Scientist: The starting design is an 84-residue minibinder against a CdiI immunity protein domain-containing protein from Chryseobacterium.

Target: METQITEVNRIIDTYLNFEFLSAIDEGQYKETVIEFFKNMDQLKARGLDKNDEFIRFINEIYYDRSEKFEEHPVYEERIQTVFSEITEYCSPPYFWTTPLEVYLKNKWGLLVNDDI

Starting binder: GVLDEVEDMFYYLMMRGAAKEREDQKIMYAAYRAIKKARESVEAKGAEGDEGVPPEDMATLKIIRELLKPLVPKYEKAEAEAAQ

Modelled complex:
Amino acid sequence: METQITEVNRIIDTYLNFEFLSAIDEGQYKETVIEFFKNMDQLKARGLDKNDEFIRFINEIYYDRSEKFEEHPVYEERIQTVFSEITEYCSPPYFWTTPLEVYLKNKWGLLVNDDI
Amino acid sequence: GVLDEVEDMFYYLMMRGAAKEREDQKIMYAAYRAIKKARESVEAKGAEGDEGVPPEDMATLKIIRELLKPLVPKYEKAEAEAAQ
């Protein structure tokens, strides 16, 4: 297994594990998404690419976790949304071809000022 | 055999993102679980192919096969349109 795939797995386990991702509120989820993509962006900068091996790896994790989806629809929605971005089963802007801060702002709506 | 056929269709569909609609997602989730359960039985018995699959799991795989069949051309068309 390549070192980058091992690092991807660690990032997924850190930020997208079932116990954490299913329990956090919306604000915490947005912060988690930011941290997840920051870590993925470091790997992207080191040459990680959306090739068939990567896409297969992400899909297999997704389907391995699908046994939890029936009872945990919040987890299903959150993991599906994040994984659709890194496999590009999504509409633009794309994580892989967009600078990180532009991507987070335009796809995820990073708020410069959280005050109403 | 049936197990191999179902698994080949599943991985073909998986790699094409055949989870764009909720109904397709449910079929794919069920397919993955059925394949995984059947593969575990085959490995535990030291068997190969359909021989190691319990009868009730084989029945499930046959149902899954019929559910996956119409998805293959659906996502073949979607991929062809996106490429062209």

How does it sit?

Colleague: Two binder helices meet a mostly helical surface. The first lays Phe10, Tyr11, Met14 and Met15 against the target's Asp52 to Tyr63. The second brings Arg22, Met28, Tyr29, Tyr32, Arg33 and Lys36 to the target's Tyr62 to Glu76. All structures and binding changes here are computed, and none is confirmed by measurement.

Scientist: What does Tyr29Asn do in the binder?

Colleague: Tyr29 hydrogen-bonds to the target's Tyr62 and Glu76 and lies against Tyr62, Tyr63, Ser66 and Phe69. The substitution is predicted to be very harmful. No reliable binding arrangement emerges, probably because asparagine is too short to fill that aromatic niche.

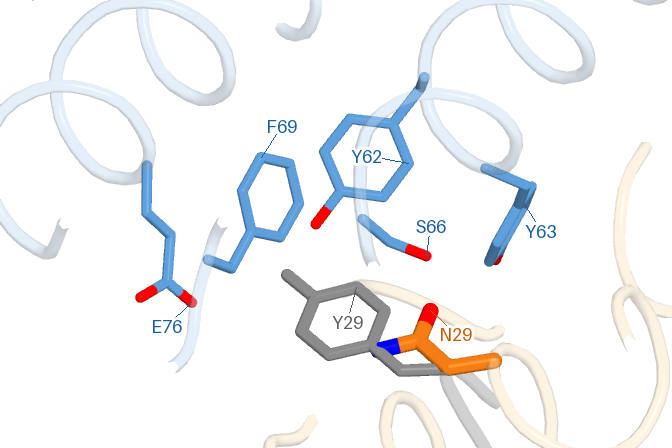
Tyr29Asn with target Tyr62, Tyr63, Ser66, Phe69 and Glu76, showing the old side chain gray, the new one orange and target residues blue. Dashes in these pictures mark polar contacts in a single prediction; a bond that most other predictions lack is treated as absent in the text.

Scientist: And Ala44Glu?

Colleague: Ala44, in helix two, has no lasting target contact. This candidate is predicted to be harmless, with no real gain. Glutamate also stays clear of the target, and the starting design remains the parent, the best so far on which candidates are built.

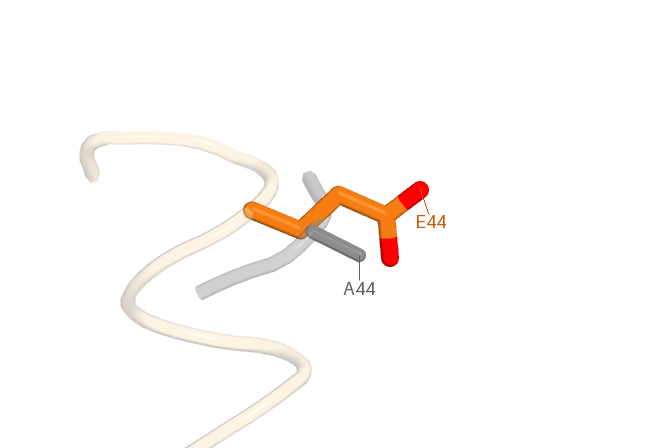
Ala44Glu, with no target residue close enough to draw.

Scientist: What about Met14Thr?

Colleague: Met14 rests on the target's Arg56, Asn59 and Tyr63, its backbone hydrogen-bonding to Tyr89. Threonine is predicted to be harmful. It keeps Asn59 and Tyr63, and its backbone bond moves to Asn59, but both it and binder Met15 lose Arg56. A short, branched side chain probably covers too little surface.

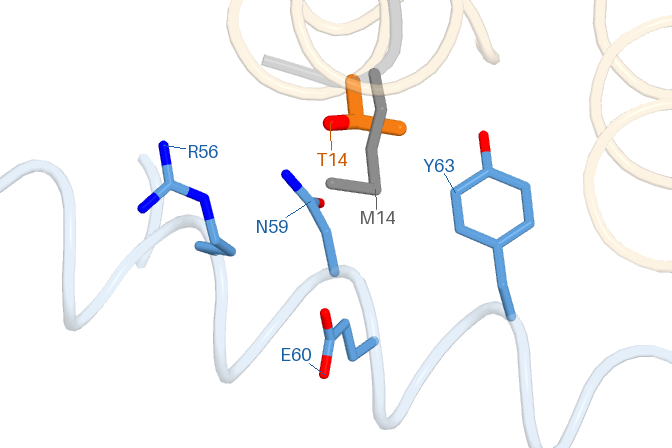
Met14Thr with target Arg56, Asn59, Glu60 and Tyr63.

Scientist: How does Met28Ala + Arg33Glu fare?

Colleague: Met28 touches the target's Tyr63, and Arg33 its Glu67. Together the substitutions are predicted to be very harmful, leaving the binder's placement uncertain. Lost nonpolar packing or repulsion between glutamates could each be responsible.

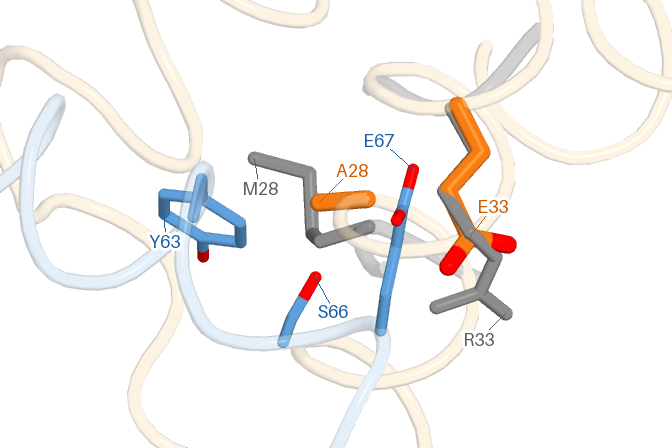
Met28Ala + Arg33Glu, overlaid on the parent's pose, with target Tyr63, Ser66 and Glu67.

Scientist: And Lys69Arg + Ala78Gln?

Colleague: Both positions are in the binder's third helix, without steady target contact. The pair is predicted to be helpful and becomes the parent. Neither new residue engages the target, so contacts don't explain the gain, and neither can be credited alone.

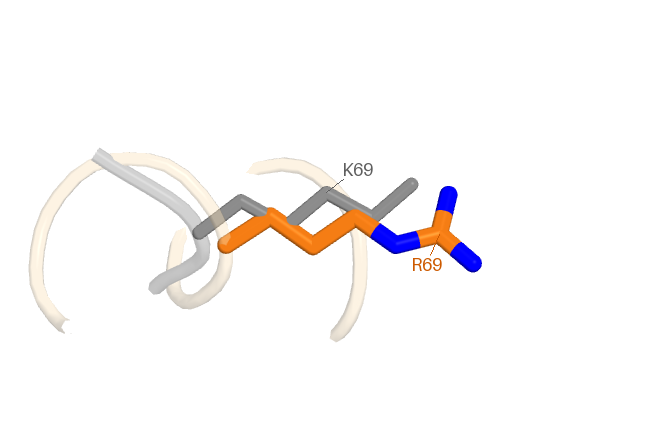
Lys69Arg, with no target residue within drawing range.

Scientist: What happens with Phe10Lys?

Colleague: Phe10 lies against the target's Tyr63. Lysine there is predicted to be severely harmful, and no dependable complex forms. It likely puts a charge where the tyrosine ring needs nonpolar cover.

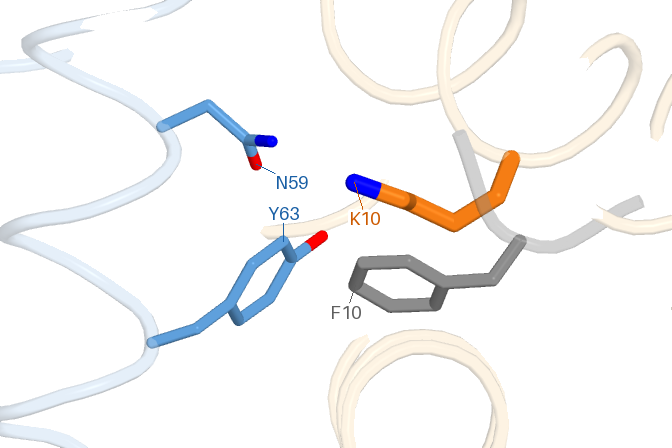
Phe10Lys with target Asn59 and Tyr63.

Scientist: And Tyr11Trp?

Colleague: Tyr11 leans on the target's Arg56 and Glu60. The larger ring is predicted to be harmful. Tryptophan touches the same residues, so the contacts offer no explanation, though its bulk may fit less comfortably.

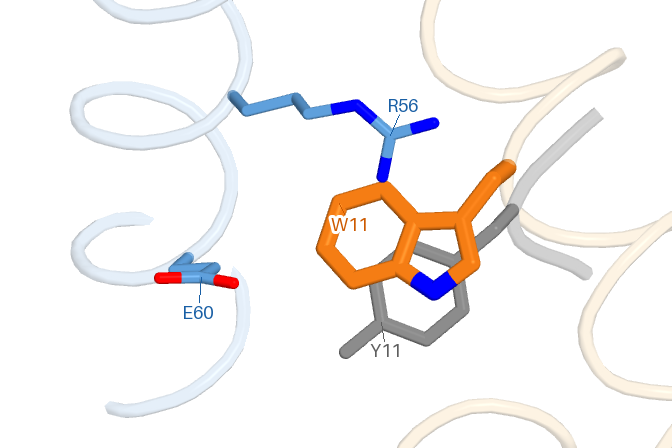
Tyr11Trp with target Arg56 and Glu60.

Scientist: What about Arg22Leu?

Colleague: Arg22 forms a salt bridge with the target's Glu76. Replacing it with leucine is predicted to be very harmful. Leucine makes no steady contact, and binder Tyr29 also loses its hydrogen bond to Glu76. The arginine may hold that glutamate in place for both interactions.

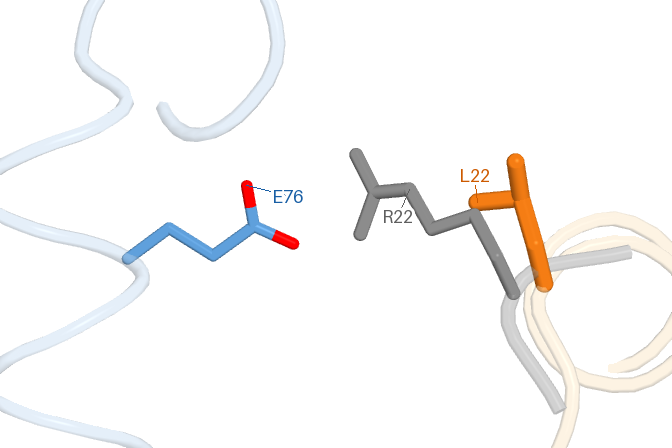
Arg22Leu with target Glu76.

Scientist: How about Phe10Met + Tyr11Leu?

Colleague: The two rings cover the target's Tyr63, Arg56 and Glu60. This candidate is predicted to be harmless but no better, so the parent stays. Methionine keeps Tyr63, leucine keeps only Arg56, and binder Met14 gains a backbone hydrogen bond to the target's Asn59. Nonpolar packing seems sufficient here, even without rings.

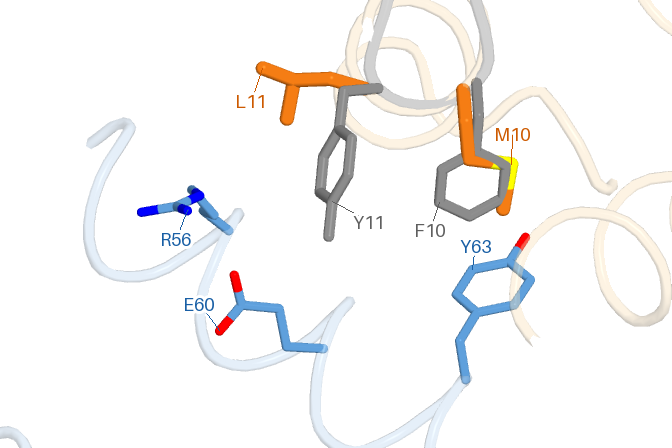
Phe10Met + Tyr11Leu with target Arg56, Glu60 and Tyr63.

Scientist: And Gln25Phe + Arg69Lys?

Colleague: Gln25, in helix two, only grazes the target's Gln80, and binder Arg69 has no steady contact. The combination is predicted to be harmful. Phenylalanine settles against the target's Tyr62, Tyr63, Ser66 and Phe69, and binder Met14 and Ala19 gain packing. But binder Tyr29 loses both hydrogen bonds and its contact with Phe69. The rings may compete for one niche, although restoring lysine, still away from the target, could also contribute.

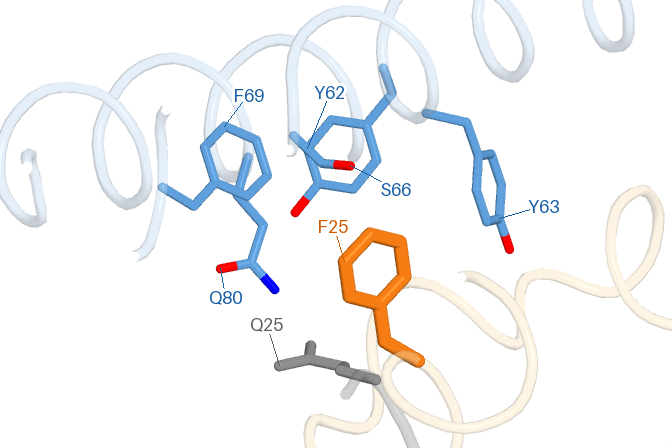
Gln25Phe with target Tyr62, Tyr63, Ser66, Phe69 and Gln80.

Scientist: What does Arg22Tyr + Tyr32Phe do?

Colleague: Arg22 pairs with the target's Glu76, while Tyr32 rests on its Tyr63 and Asp64 and hydrogen-bonds to Asp64. Changing both is predicted to be very harmful. The binder finds no convincing position, plausibly because a charge and a hydroxyl that each served a carboxylate disappear together.

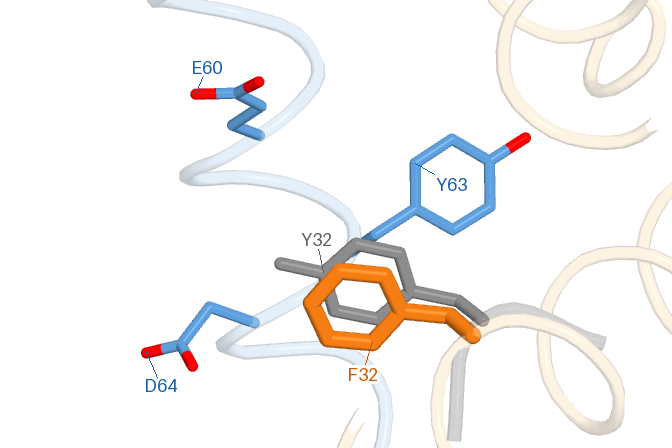
Tyr32Phe with target Glu60, Tyr63 and Asp64.

Scientist: And Met15Leu?

Colleague: In the parent, Met15 spans the target's Asp52, Ile55 and Arg56, with a backbone hydrogen bond to Tyr89. Leucine is predicted to be strongly harmful. Only the Ile55 contact survives, suggesting that this spot needs methionine's reach and flexibility as well as its nonpolar character.

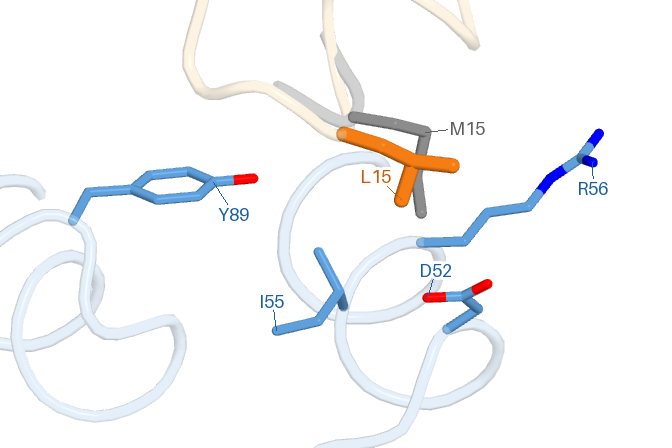
Met15Leu with target Asp52, Ile55, Arg56 and Tyr89.

Scientist: What about Arg33Lys + Lys36Met?

Colleague: Arg33 now just brushes the target's Glu67, and Lys36 forms a salt bridge with its Asp64. The pair is predicted to be very harmful, with no trustworthy docking. Losing the charge beside Asp64 is a plausible cause, but neither substitution is tested alone.

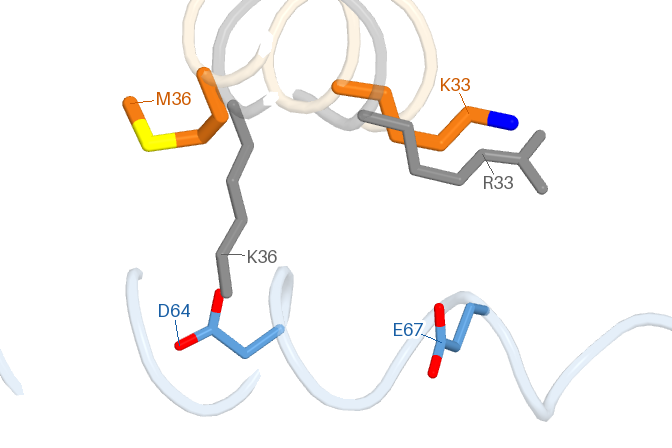
Arg33Lys + Lys36Met with target Asp64 and Glu67.

Scientist: And Arg22Ala + Tyr29Gln?

Colleague: Both original residues bond to the target's Glu76, and Tyr29 also fills the aromatic niche. This candidate is predicted to be harmful, though less so than Arg22Leu or Tyr29Asn against their parents. Both Glu76 bonds vanish. Glutamine still reaches the target's Tyr63, Ser66 and Phe69, and binder Gln25 takes over packing and hydrogen bonding with Tyr62, which may soften the loss.

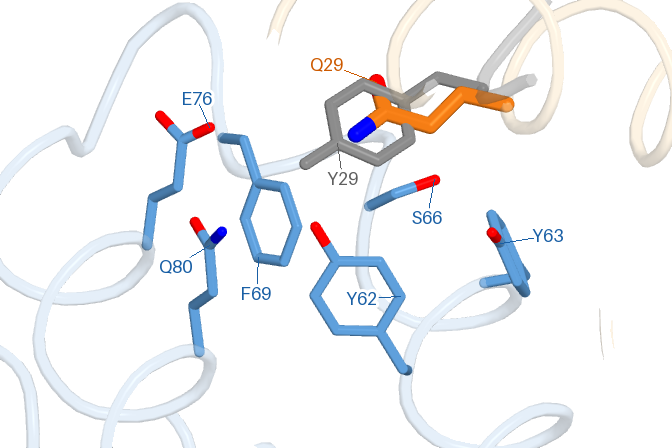
Tyr29Gln with target Tyr62, Tyr63, Ser66, Phe69, Glu76 and Gln80.

Scientist: How does Gly17Ile + Arg22Leu fare?

Colleague: Gly17, in the loop after helix one, skims the target's Tyr89, and Arg22 supplies the Glu76 salt bridge. The result is predicted to be very harmful. Neither replacement holds a contact, though binder Ala18 now meets Tyr89. Arg22Leu alone is similarly damaging, so the missing bridge could account for it.

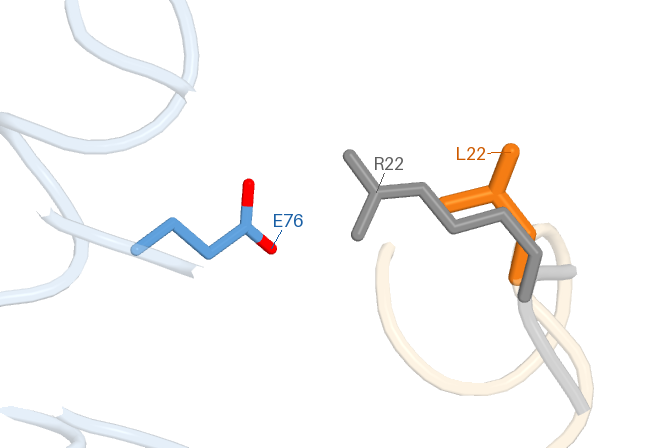
Arg22Leu with target Glu76.

Scientist: And Ala19Gly + Tyr32Phe?

Colleague: Ala19, in that loop, has no lasting contact, while Tyr32 engages the target's Tyr63 and Asp64. These substitutions are predicted to be very harmful. Phenylalanine keeps Tyr63 but loses Asp64, glycine grazes the target's Gln80, and binder Gln25 gains a hydrogen bond to Tyr62. The missing hydroxyl, a looser loop or both may be responsible.

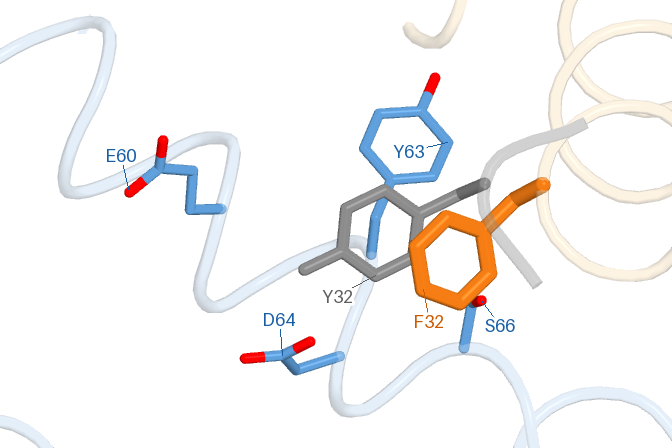
Tyr32Phe with target Glu60, Tyr63, Asp64 and Ser66.

Scientist: What about Tyr11Glu + Gly17Ile?

Colleague: Tyr11 lies on the target's Arg56 and Glu60, with Gly17 near its Tyr89. The prediction is again very harmful. Glutamate holds no contact and isoleucine only skims Tyr89, although binder Ala19 reaches the target's Gln80 and Gln25 hydrogen-bonds to its Tyr63. Glutamate may sacrifice packing and repel Glu60, but isoleucine could also strain the loop.

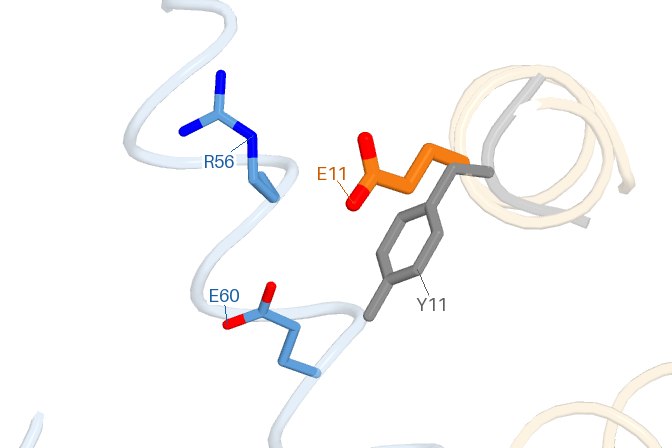
Tyr11Glu with target Arg56 and Glu60.

Scientist: And Asp4Glu + Glu5Asp?

Colleague: These sit early in helix one, without steady target contact. The swap is predicted to be helpful and is carried into the new parent. Both stay off the interface and the net charge is unchanged, so the reason is unclear.

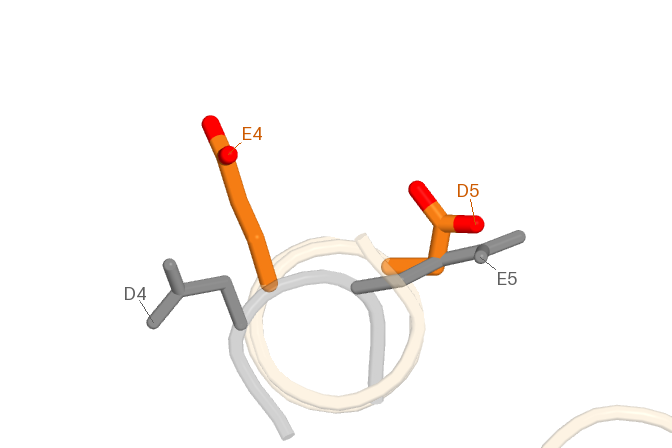
Asp4Glu + Glu5Asp, with no target residue near enough to show.

Scientist: What does Tyr75Phe do?

Colleague: Tyr75, in helix three, makes no lasting target contact. Removing its hydroxyl is predicted to be helpful, and this substitution is kept. Phenylalanine doesn't engage the target either. It might improve the binder's internal packing, but the contacts cannot tell us.

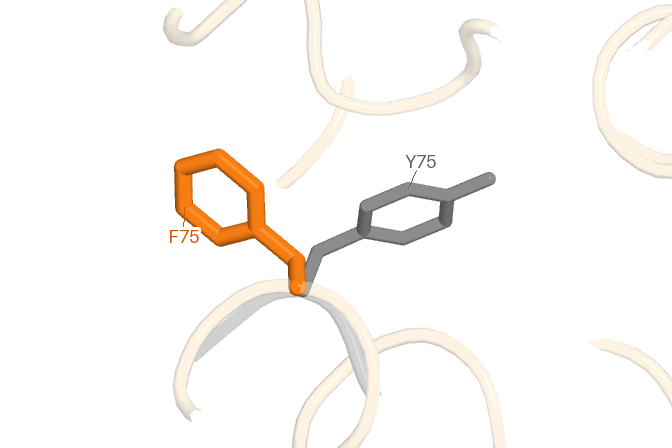
Tyr75Phe, with no target residue close enough to draw.

Scientist: Which design comes out best?

Colleague: The one carrying Asp4Glu + Glu5Asp + Lys69Arg + Tyr75Phe + Ala78Gln. It is predicted to bind far better than the start, with a confidently modelled interface, although none of these residues steadily touches the target.

Final binder: GVLEDVEDMFYYLMMRGAAKEREDQKIMYAAYRAIKKARESVEAKGAEGDEGVPPEDMATLKIIRELLRPLVPKFEKQEAEAAQ

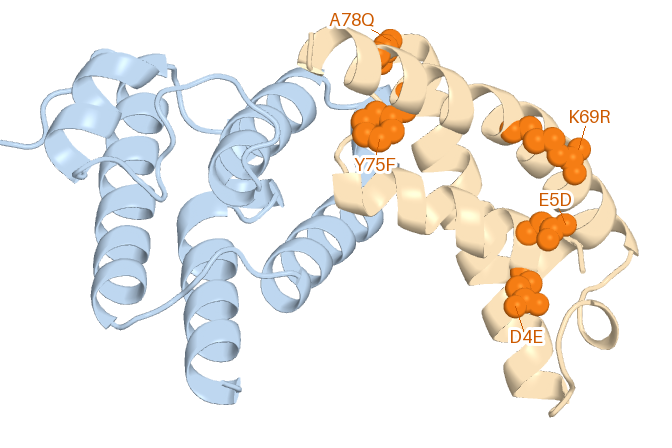
The final complex, with the target pale blue, the binder pale orange and side chains that differ from the start as orange spheres.

Scientist: So what does this target want from a binder?

Colleague: The predictions favor nonpolar cover around the target's Tyr63, supplied by binder Phe10, Met14, Met28, Tyr29 and Tyr32. They favor long, flexible methionines at binder positions 14 and 15, lying along the target's Asp52 to Tyr63 with backbone bonds to Tyr89. Positions 10 and 11 tolerate methionine and leucine together.

The target's acidic residues appear to need polar partners: binder Arg22 and Tyr29 for Glu76, and probably the hydroxyl of Tyr32 for Asp64. Evidence for Arg33 and Lys36 is weaker, since they change only in pairs and neither holds a steady contact in the final complex.

The predictions argue against charge at binder position 10, tryptophan at 11, shorter side chains at 14, 15 or 29, and an uncharged residue at 22. Less certainly, they disfavor glutamate at 11 or 33 and a competing ring at 25. They favor preserving this binding face while refining the binder away from it.